# Reading a minibinder's interface, swap by swap

The target is a bacterial DUF5615 domain-containing protein.

Target sequence: MSFLRRSWKKLRIVVDENVDYRIMKYLRNEGFNIISVLEDYRSISDQAVLSLAKEKGALILTEDKDFGGWVFSYKEKNIGIIFLRYKPNEIKEISHTLLRLLQKYGSALTKKFTVIRANKIRIRELL

Starting binder sequence: NKREETKERMKEELRKTYEESAEQYDASPEEIKEIEKLLKKVQKKADKMEIPEEMTNPRSLSYLMAAAQLESELEDAIDEYMEKVQ

Backbone model:
């Protein structure tokens, strides 16, 4: 197996506190390097989440709840974000979709603006 | 000119989202008619949007956020309608 298939194992992911804990645990059990806002920091602002991700060289995993709120905080241009859109009954499906995304693209996601749903992925290039 | 190109790009992206949703739901001709009305409503919001210069680059944060917000609004409206009728 080439190191390209394993590049995602060095990827750090900051998981915002609003992401369902089961998704975070699923990724941790798959071996991803997870920094959980819920577990470690609790109730920090979007700006603080971005600062944390920048400090750790991580991408951010968060829910699609208010894209407008991120505009004021997201002045730093080199932080990849994955926005999750899911219903409570879709947690298993969105977790599997997220795993496939991370395994396929790995650290390349740190330069992307990505929105995922249970069965759909939209990846856009970020300046 | 670039601002109009940006609005047209947003509207075209919304049309692709609508087409994907219609396929996902295997929508009937009657259902397609209704979700096309939803598409047109959201496309009007794109037409009315104030487009600053930085938003004219489709890789810019301002474009990506605006486009994702419109897409989310359309998808939520289609999902709400389809959940009622199926």
């Amino acid at each position: 197996m080439s190191f390209l298939r394993r590049s995602w194992k060095k990827l750090r992911i900051v998981v915002d506190e609003n992401v369902d804990y089961r998704i975070m645990k699923y990724l941790r059990n798959e071996g991803f390097n997870i920094i959980s806002v819920l577990e470690d920091y609790r109730s920090i602002s979007d700006q603080a989440v971005l600062s944390l991700a920048k400090e750790k060289g991580a991408l951010i995993l968060t829910e699609d709840k208010d894209f407008g709120g991120w505009v004021f905080s997201y002045k730093e241009k080199n932080i990849g974000i994955i926005f999750l859109r899911y219903k409570p009954n879709e947690i298993k499906e969105i977790s599997h979709t997220l795993l496939r995304l991370l395994q396929k693209y790995g650290s390349a996601l740190t330069k992307k603006f990505t929105v995922i749903r249970a069965n759909k992925i939209r990846i856009r290039e970020l300046l | 000119n670039k601002r109009e190109e940006t609005k047209e790009r947003m509207k075209e992206e919304l049309r692709k989202t609508y087409e994907e949703s219609a396929e996902q739901y295997d929508a009937s001709p009657e259902e397609i008619k209704e979700i096309e009305k939803l598409l047109k409503k959201v496309q009007k919001k794109a037409d009315k949007m104030e487009i600053p210069e930085e938003m004219t680059n489709p890789r810019s944060l301002s474009y990506l956020m605006a486009a994702a917000q419109l897409e989310s609004e359309l998808e939520d409206a289609i999902d709400e309608y389809m959940e009622k009728v199926q």

Every structure and binding effect here is a computer prediction, not a measurement.

## Helix 3 and the loop before it

Binder R59 lies against target E125 and L127, M65 sits among target F67, W70, V71, Y74, F83 and F113, and S72 hydrogen-bonds to target R85. In what direction, if any, would R59->K + M65->W + S72->M move binding?

Predicted binding stays about level, so the starting binder remains the best design so far. K59 keeps a backbone hydrogen bond to target L127, and M72 stays on target R85. W65 retains target F83 and F113 but trades its other partners for target K65 and G68, so gains and losses may cancel.

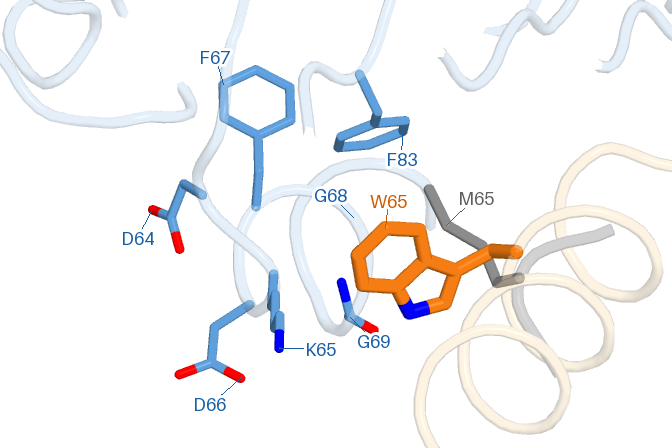
M65->W near target F67, G68 and F83, with the old side chain gray, the new one orange and target residues blue. The close-ups each come from a single predicted structure, whose polar contacts are dashed; a bond that most other predictions lack is treated as absent in the text.

Binder R59 contacts target E125 and L127, L64 rests on target F113, R124 and L126, and E71 forms a salt bridge with target R122. Good or bad for binding: R59->D + L64->M + E71->S?

Bad, by prediction. D59 loses the backbone bond to target L127, M64 leaves target F113, and S71 finds no lasting partner. Any of these losses could contribute.

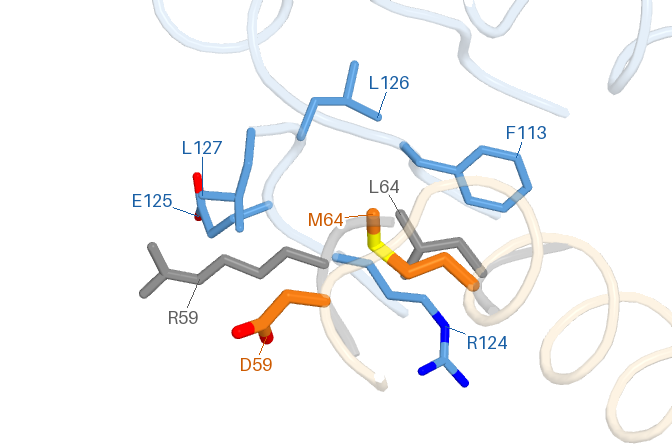
L64->M + R59->D beside target F113, R124, E125, L126 and L127.

Binder L61 leans on target Y74, while Q24 and S60 only graze target K120 and L127, respectively. What does Q24->S + S60->T + L61->Q do to affinity?

It lowers predicted affinity. Q61 exchanges the aromatic contact for a hydrogen bond to the backbone of target I79, while S24 and T60 offer little contact. A polar amide is probably a poor replacement for leucine on this greasy surface.

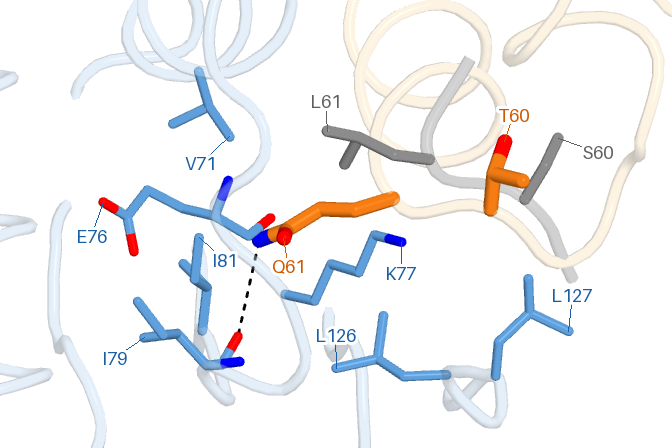
L61->Q + S60->T with target V71, I79, I81 and L127.

## Helix 3 and the target's basic patch

Binder L61 touches target Y74, A68 nestles against target F67 and F113, and D76 pairs with target R85. Does L61->K + A68->L + D76->P strengthen or weaken the complex?

It greatly weakens the modelled complex, leaving no reliable pose from which to read contacts. A charge on a hydrophobic surface, crowding at position 68 and a helix-breaking proline are all plausible causes.

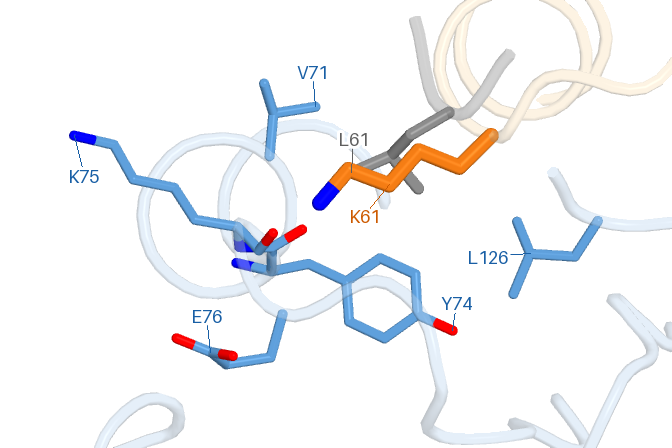
L61->K, laid onto the earlier design's pose, near target V71, Y74 and L126.

Binder E75 forms salt bridges with target R117 and K120, D76 pairs with target R85, and E13 has no steady partner. Does E13->S + E75->K + D76->L leave binding intact?

No, predicted binding is severely impaired, and the binder cannot be placed with confidence. The likely trouble is that acids facing a positive patch are removed, with one reversed in charge.

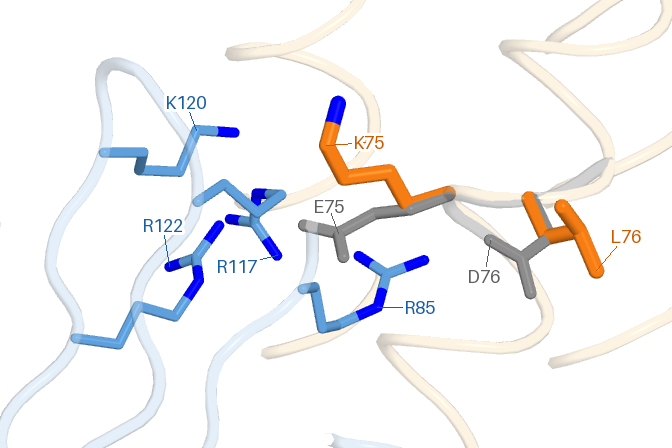
E75->K + D76->L, overlaid on the earlier design's pose, with target R85, R117, K120 and R122.

Binder E71 pairs with target R122, while E13 makes no lasting contact. Which way, if any, would E13->Y + E71->K move binding?

Steeply downward in the prediction, with no dependable pose. Repulsion between the lysine and the target's arginines is a reasonable guess, though the tyrosine's effect cannot be separated out.

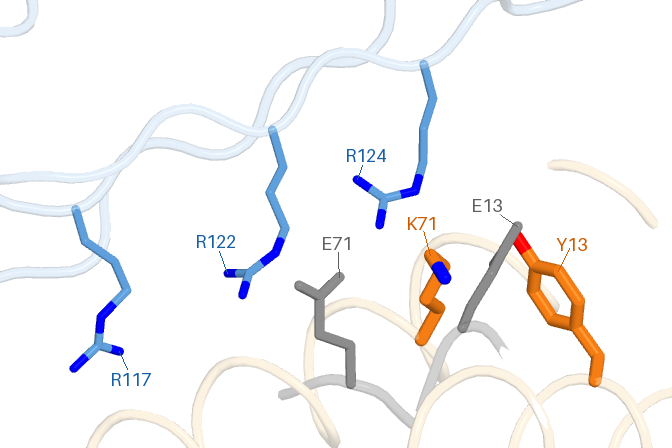
E71->K + E13->Y near target R117, R122 and R124.

## Helix 1, the loop and the hydrophobic patch

Binder T17 just brushes target R122. Binder R59 lies along target E125 and L127, bonding backbone to backbone with the latter. Is T17->A + R59->T good or bad for binding?

Good: predicted binding improves, and this variant becomes the best design so far, carrying both swaps forward. A17 still only brushes target R122, T59 keeps its hold on target L127, and binder E71 loses its bridge to target R122. These contacts do not explain the gain.

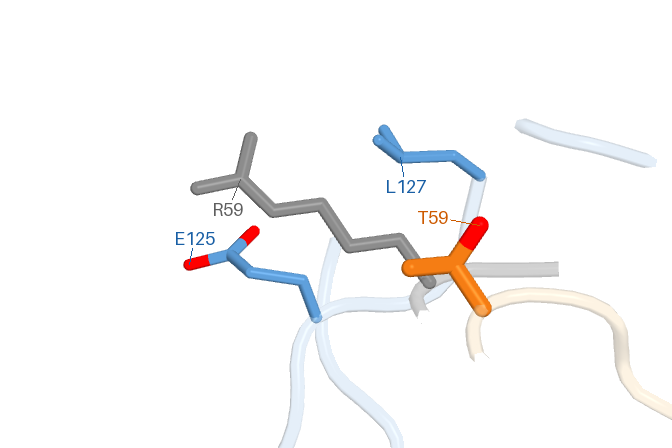
R59->T beside target E125 and L127.

Binder L64 sits on target F113, R124 and L126, while S21 skims target K120 and S60 skims target L126 and L127. What does S21->W + S60->M + L64->V do to affinity?

It lowers computed affinity sharply. Neither W21 nor M60 engages the target. V64 keeps the same partners, but binder L61 loses target F113 and L126, and binder M65 loses target F83. The shorter, branched valine may unsettle the packing around it.

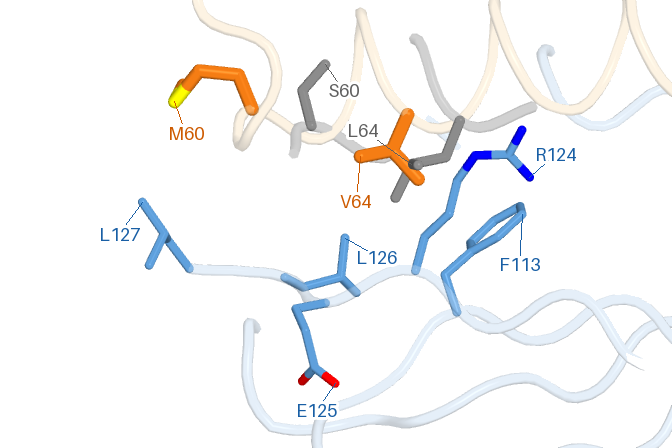
L64->V + S60->M with target F113, R124, L126 and L127.

Binder L64 contacts target F113, R124 and L126, and its neighbor M65 now rests on target F83 and F113. Does L64->F + M65->V strengthen or weaken the complex?

It weakens the predicted complex. F64 additionally reaches target E125, but V65 loses target F83, and binder T59 loses its backbone bond to target L127. Valine may be too short, and the ring may displace the loop.

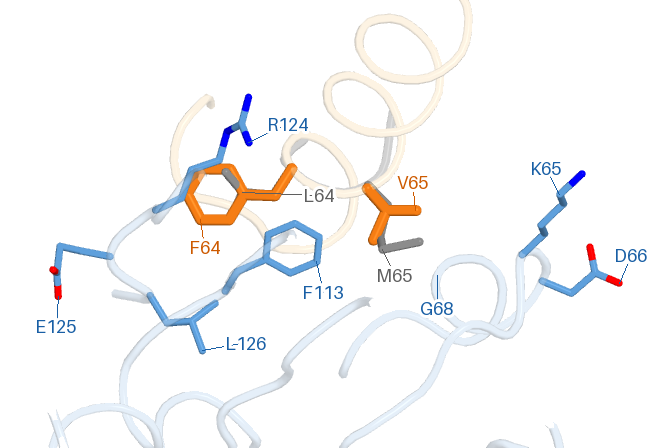
L64->F + M65->V among target K65, F113, R124, E125 and L126.

Binder T59 holds target L127, S60 lightly touches target L126 and L127, and L61 now lies on target F113 and L126. Does T59->L + S60->Y + L61->M leave binding intact?

Yes, predicted binding is essentially untouched, and the swaps are not kept. L59 preserves the backbone bond, Y60 leans on target L127, and M61 adds target Y74 and I81. Methionine seems an adequate hydrophobic substitute, but extra contacts need not bring a gain.

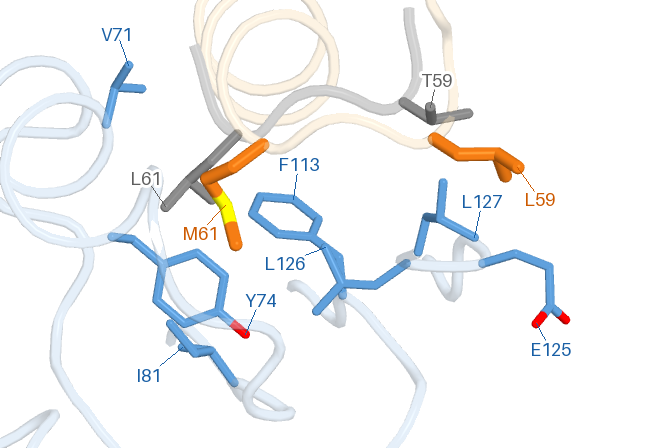
L61->M + T59->L with target Y74, I81, F113, L126 and L127.

## The middle of helix 3 and its surroundings

Binder E71 now pairs with target R124, and S21 grazes target K120. In what direction, if any, would S21->T + E71->R move binding?

Far downward, according to the prediction, and no trustworthy pose emerges. As with lysine earlier, a positive charge at position 71 probably repels the target's arginines.

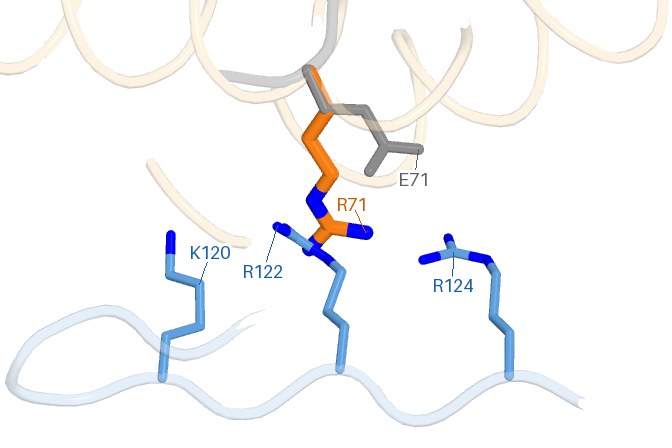
E71->R, placed on the earlier design's pose, facing target K120, R122 and R124.

Binder L64 rests on target F113, R124 and L126, Q69 brushes target K65, and E75 bridges to target R117, K120 and R122. Good or bad for binding: L64->G + Q69->E + E75->W?

Very bad, as modelled. G64 scarcely reaches the target, and E69 remains marginal. W75 lies against target R117 and K120 but cannot form salt bridges. Losing both hydrophobic bulk and charge pairing likely accounts for the drop.

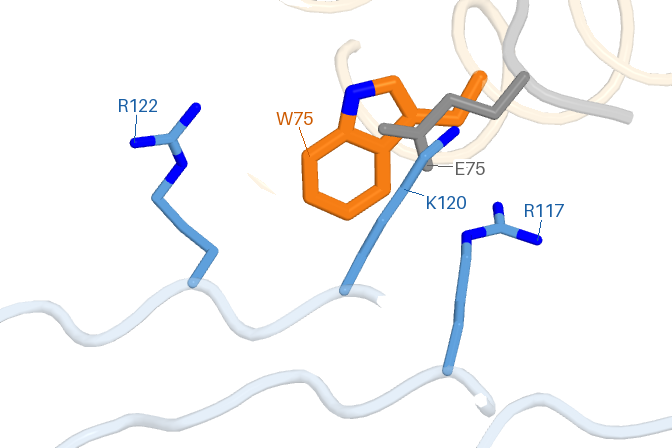
E75->W against target R117, K120 and R122.

Binder A68 sits against target F113, D79 pairs with target R117, and S60 skims target L126 and L127. What does S60->M + A68->V + D79->H do to affinity?

Expected affinity falls a long way, and the binder's placement becomes uncertain. Valine may not fit where alanine does, and histidine removes a negative charge beside an arginine.

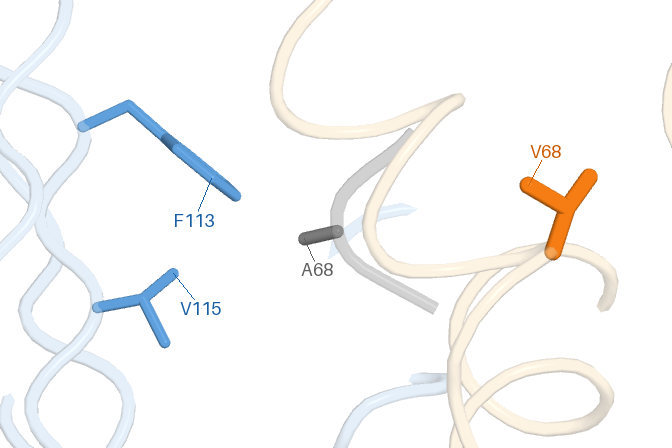
A68->V, superposed on the earlier design's pose, beside target F113 and V115.

Binder Q24 grazes target K120, A68 contacts target F113, and E75 pairs with target R117, K120 and R122. Does Q24->I + A68->T + E75->P strengthen or weaken the complex?

It weakens the computed complex drastically, with no reliable pose. Proline removes a well-connected acid and probably distorts helix 3, while threonine may crowd position 68.

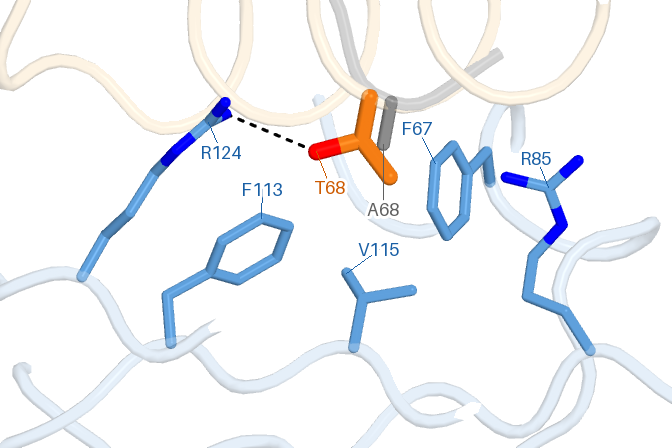
A68->T near target F67, F113 and V115.

Binder D26 and A67 have no steady target partners, and Q69 only just reaches target K65. Does D26->N + A67->L + Q69->N leave binding intact?

Yes, and predicted binding improves, so all three swaps join the best design so far. L67 settles against target R124, N69 hydrogen-bonds to the backbone of target K65, and N26 stays unengaged. Binder E13 and E71 also gain salt bridges to target R124 and R122, respectively. Leucine plausibly covers the arginine's nonpolar stem while the shorter amide suits the backbone, but no swap can take sole credit.

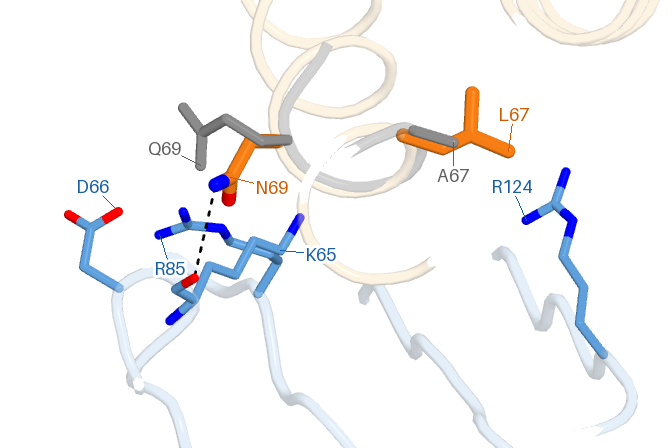
Q69->N + A67->L with target K65, D66, R85 and R124.

Binder E71 now bridges to target R122 and R124, while E83 has only a glancing contact with target K87. Which way, if any, would E71->S + E83->R move binding?

Downward, by prediction. Neither new residue holds on to the target. The lost salt bridges are the likeliest cause, in line with the earlier variant containing S71.

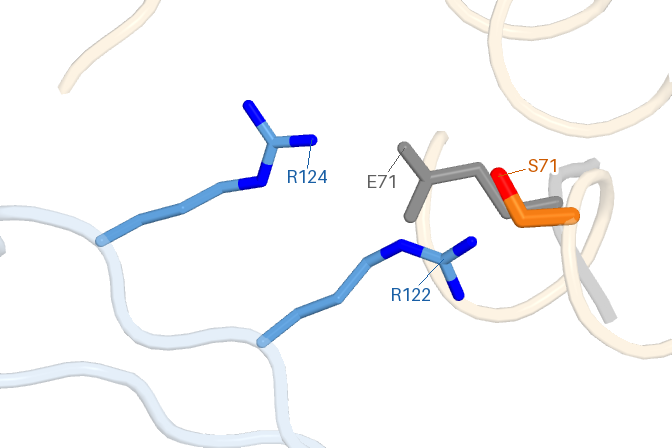
E71->S beside target R122 and R124.

## Around the junction of the loop and helix 3

Binder T59 contacts target E125 and L127, and L61 is now surrounded by target W70, V71, Y74, I81, F113 and L126. Is T59->K + L61->I good or bad for binding?

Neither, in the prediction, so the best design so far stands. K59 keeps the backbone bond, I61 retains only target Y74, F113 and L126, and binder N69 loses its hydrogen bond. The remaining hydrophobic contact appears sufficient.

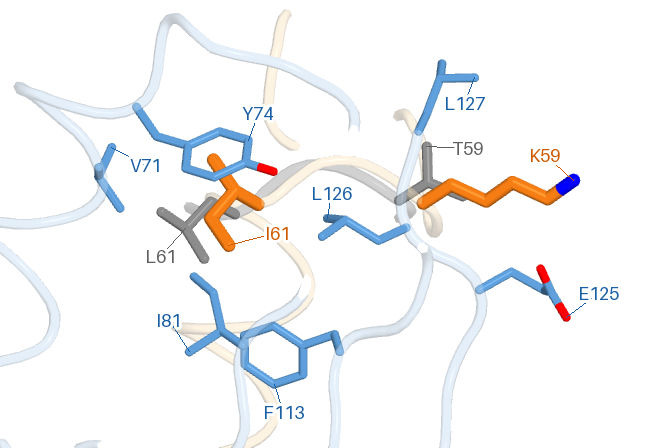
L61->I + T59->K with target Y74, F113, E125, L126 and L127.

Binder L61 occupies that same hydrophobic patch, S62 brushes target V71, and E75 pairs with target R117, K120 and R122. What does L61->I + S62->A + E75->D do to affinity?

Predicted affinity is about unchanged, and the swaps are not adopted. I61 stays in the patch, A62 grazes target F67, and D75 still bridges to target R117 and R122. Preserving hydrophobicity at 61 and charge at 75 probably matters more than exact shape.

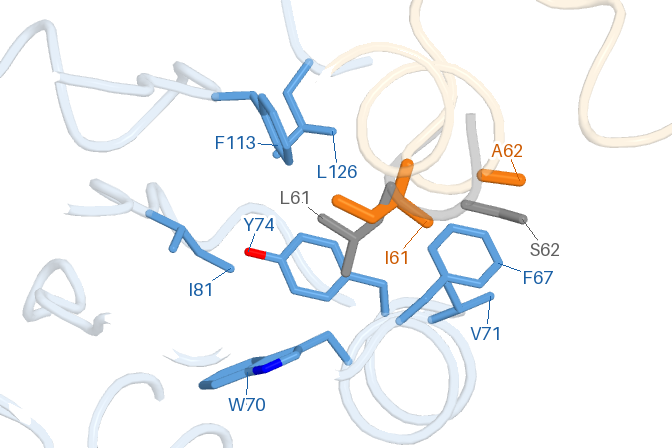
L61->I + S62->A among target F67, V71, Y74, F113 and L126.

Binder Q24 lightly touches target N119 and K120, and T59 lies along target E125 and L127. Does Q24->M + T59->K strengthen or weaken the complex?

It does neither appreciably in the model, and the swaps are left behind. M24 rests on target K120, and K59 keeps threonine's contacts. A bond made through the backbone may explain why position 59 accepts several side chains.

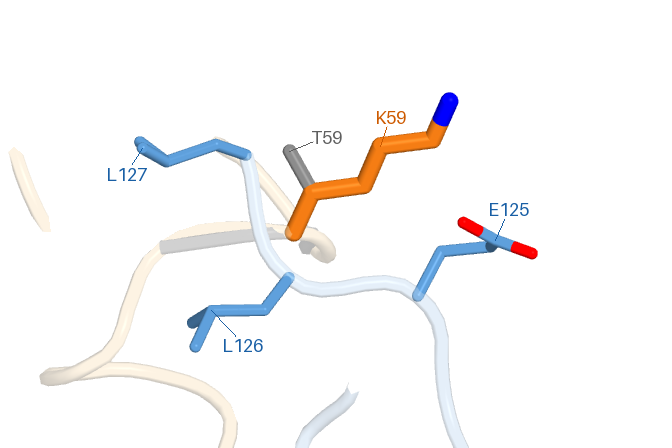
T59->K beside target E125, L126 and L127.

## The interface as a whole

The best design overall carries T17->A + D26->N + R59->T + A67->L + Q69->N. It is predicted to bind far better than the start, and its interface is modelled with confidence.

Final binder sequence: NKREETKERMKEELRKAYEESAEQYNASPEEIKEIEKLLKKVQKKADKMEIPEEMTNPTSLSYLMALANLESELEDAIDEYMEKVQ

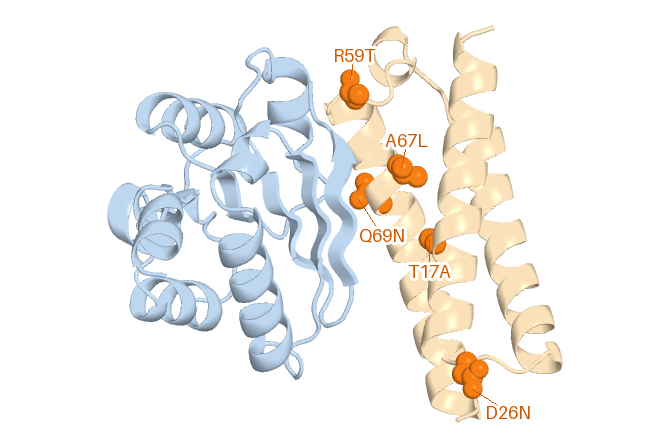
The whole final complex, with the target pale blue, the binder pale orange and side chains that differ from the start as orange spheres.

The predictions favor a hydrophobic face at the start of helix 3, with binder L61, L64, M65 and A68 gathered around target F113 and its neighbors. Position 61 accepts leucine, isoleucine or methionine. Leucine at 64 and alanine at 68 are the safest choices, since every variant changing them fares worse, though always alongside other swaps. Position 65 seems to need enough length to reach target F83.

They also favor acids at binder positions 71, 75, 76 and 79, supported by E13 and E20, facing target R117, K120, R122 and R124. At the edges, they favor keeping the backbone bond from binder position 59 to target L127, along with the combination that sets L67 on target R124 and N69 on target K65.

The changes they argue against are polar residues at 61, aspartate at 59, neutral or positive replacements for the helix 3 acids facing the basic patch, and proline within that helix.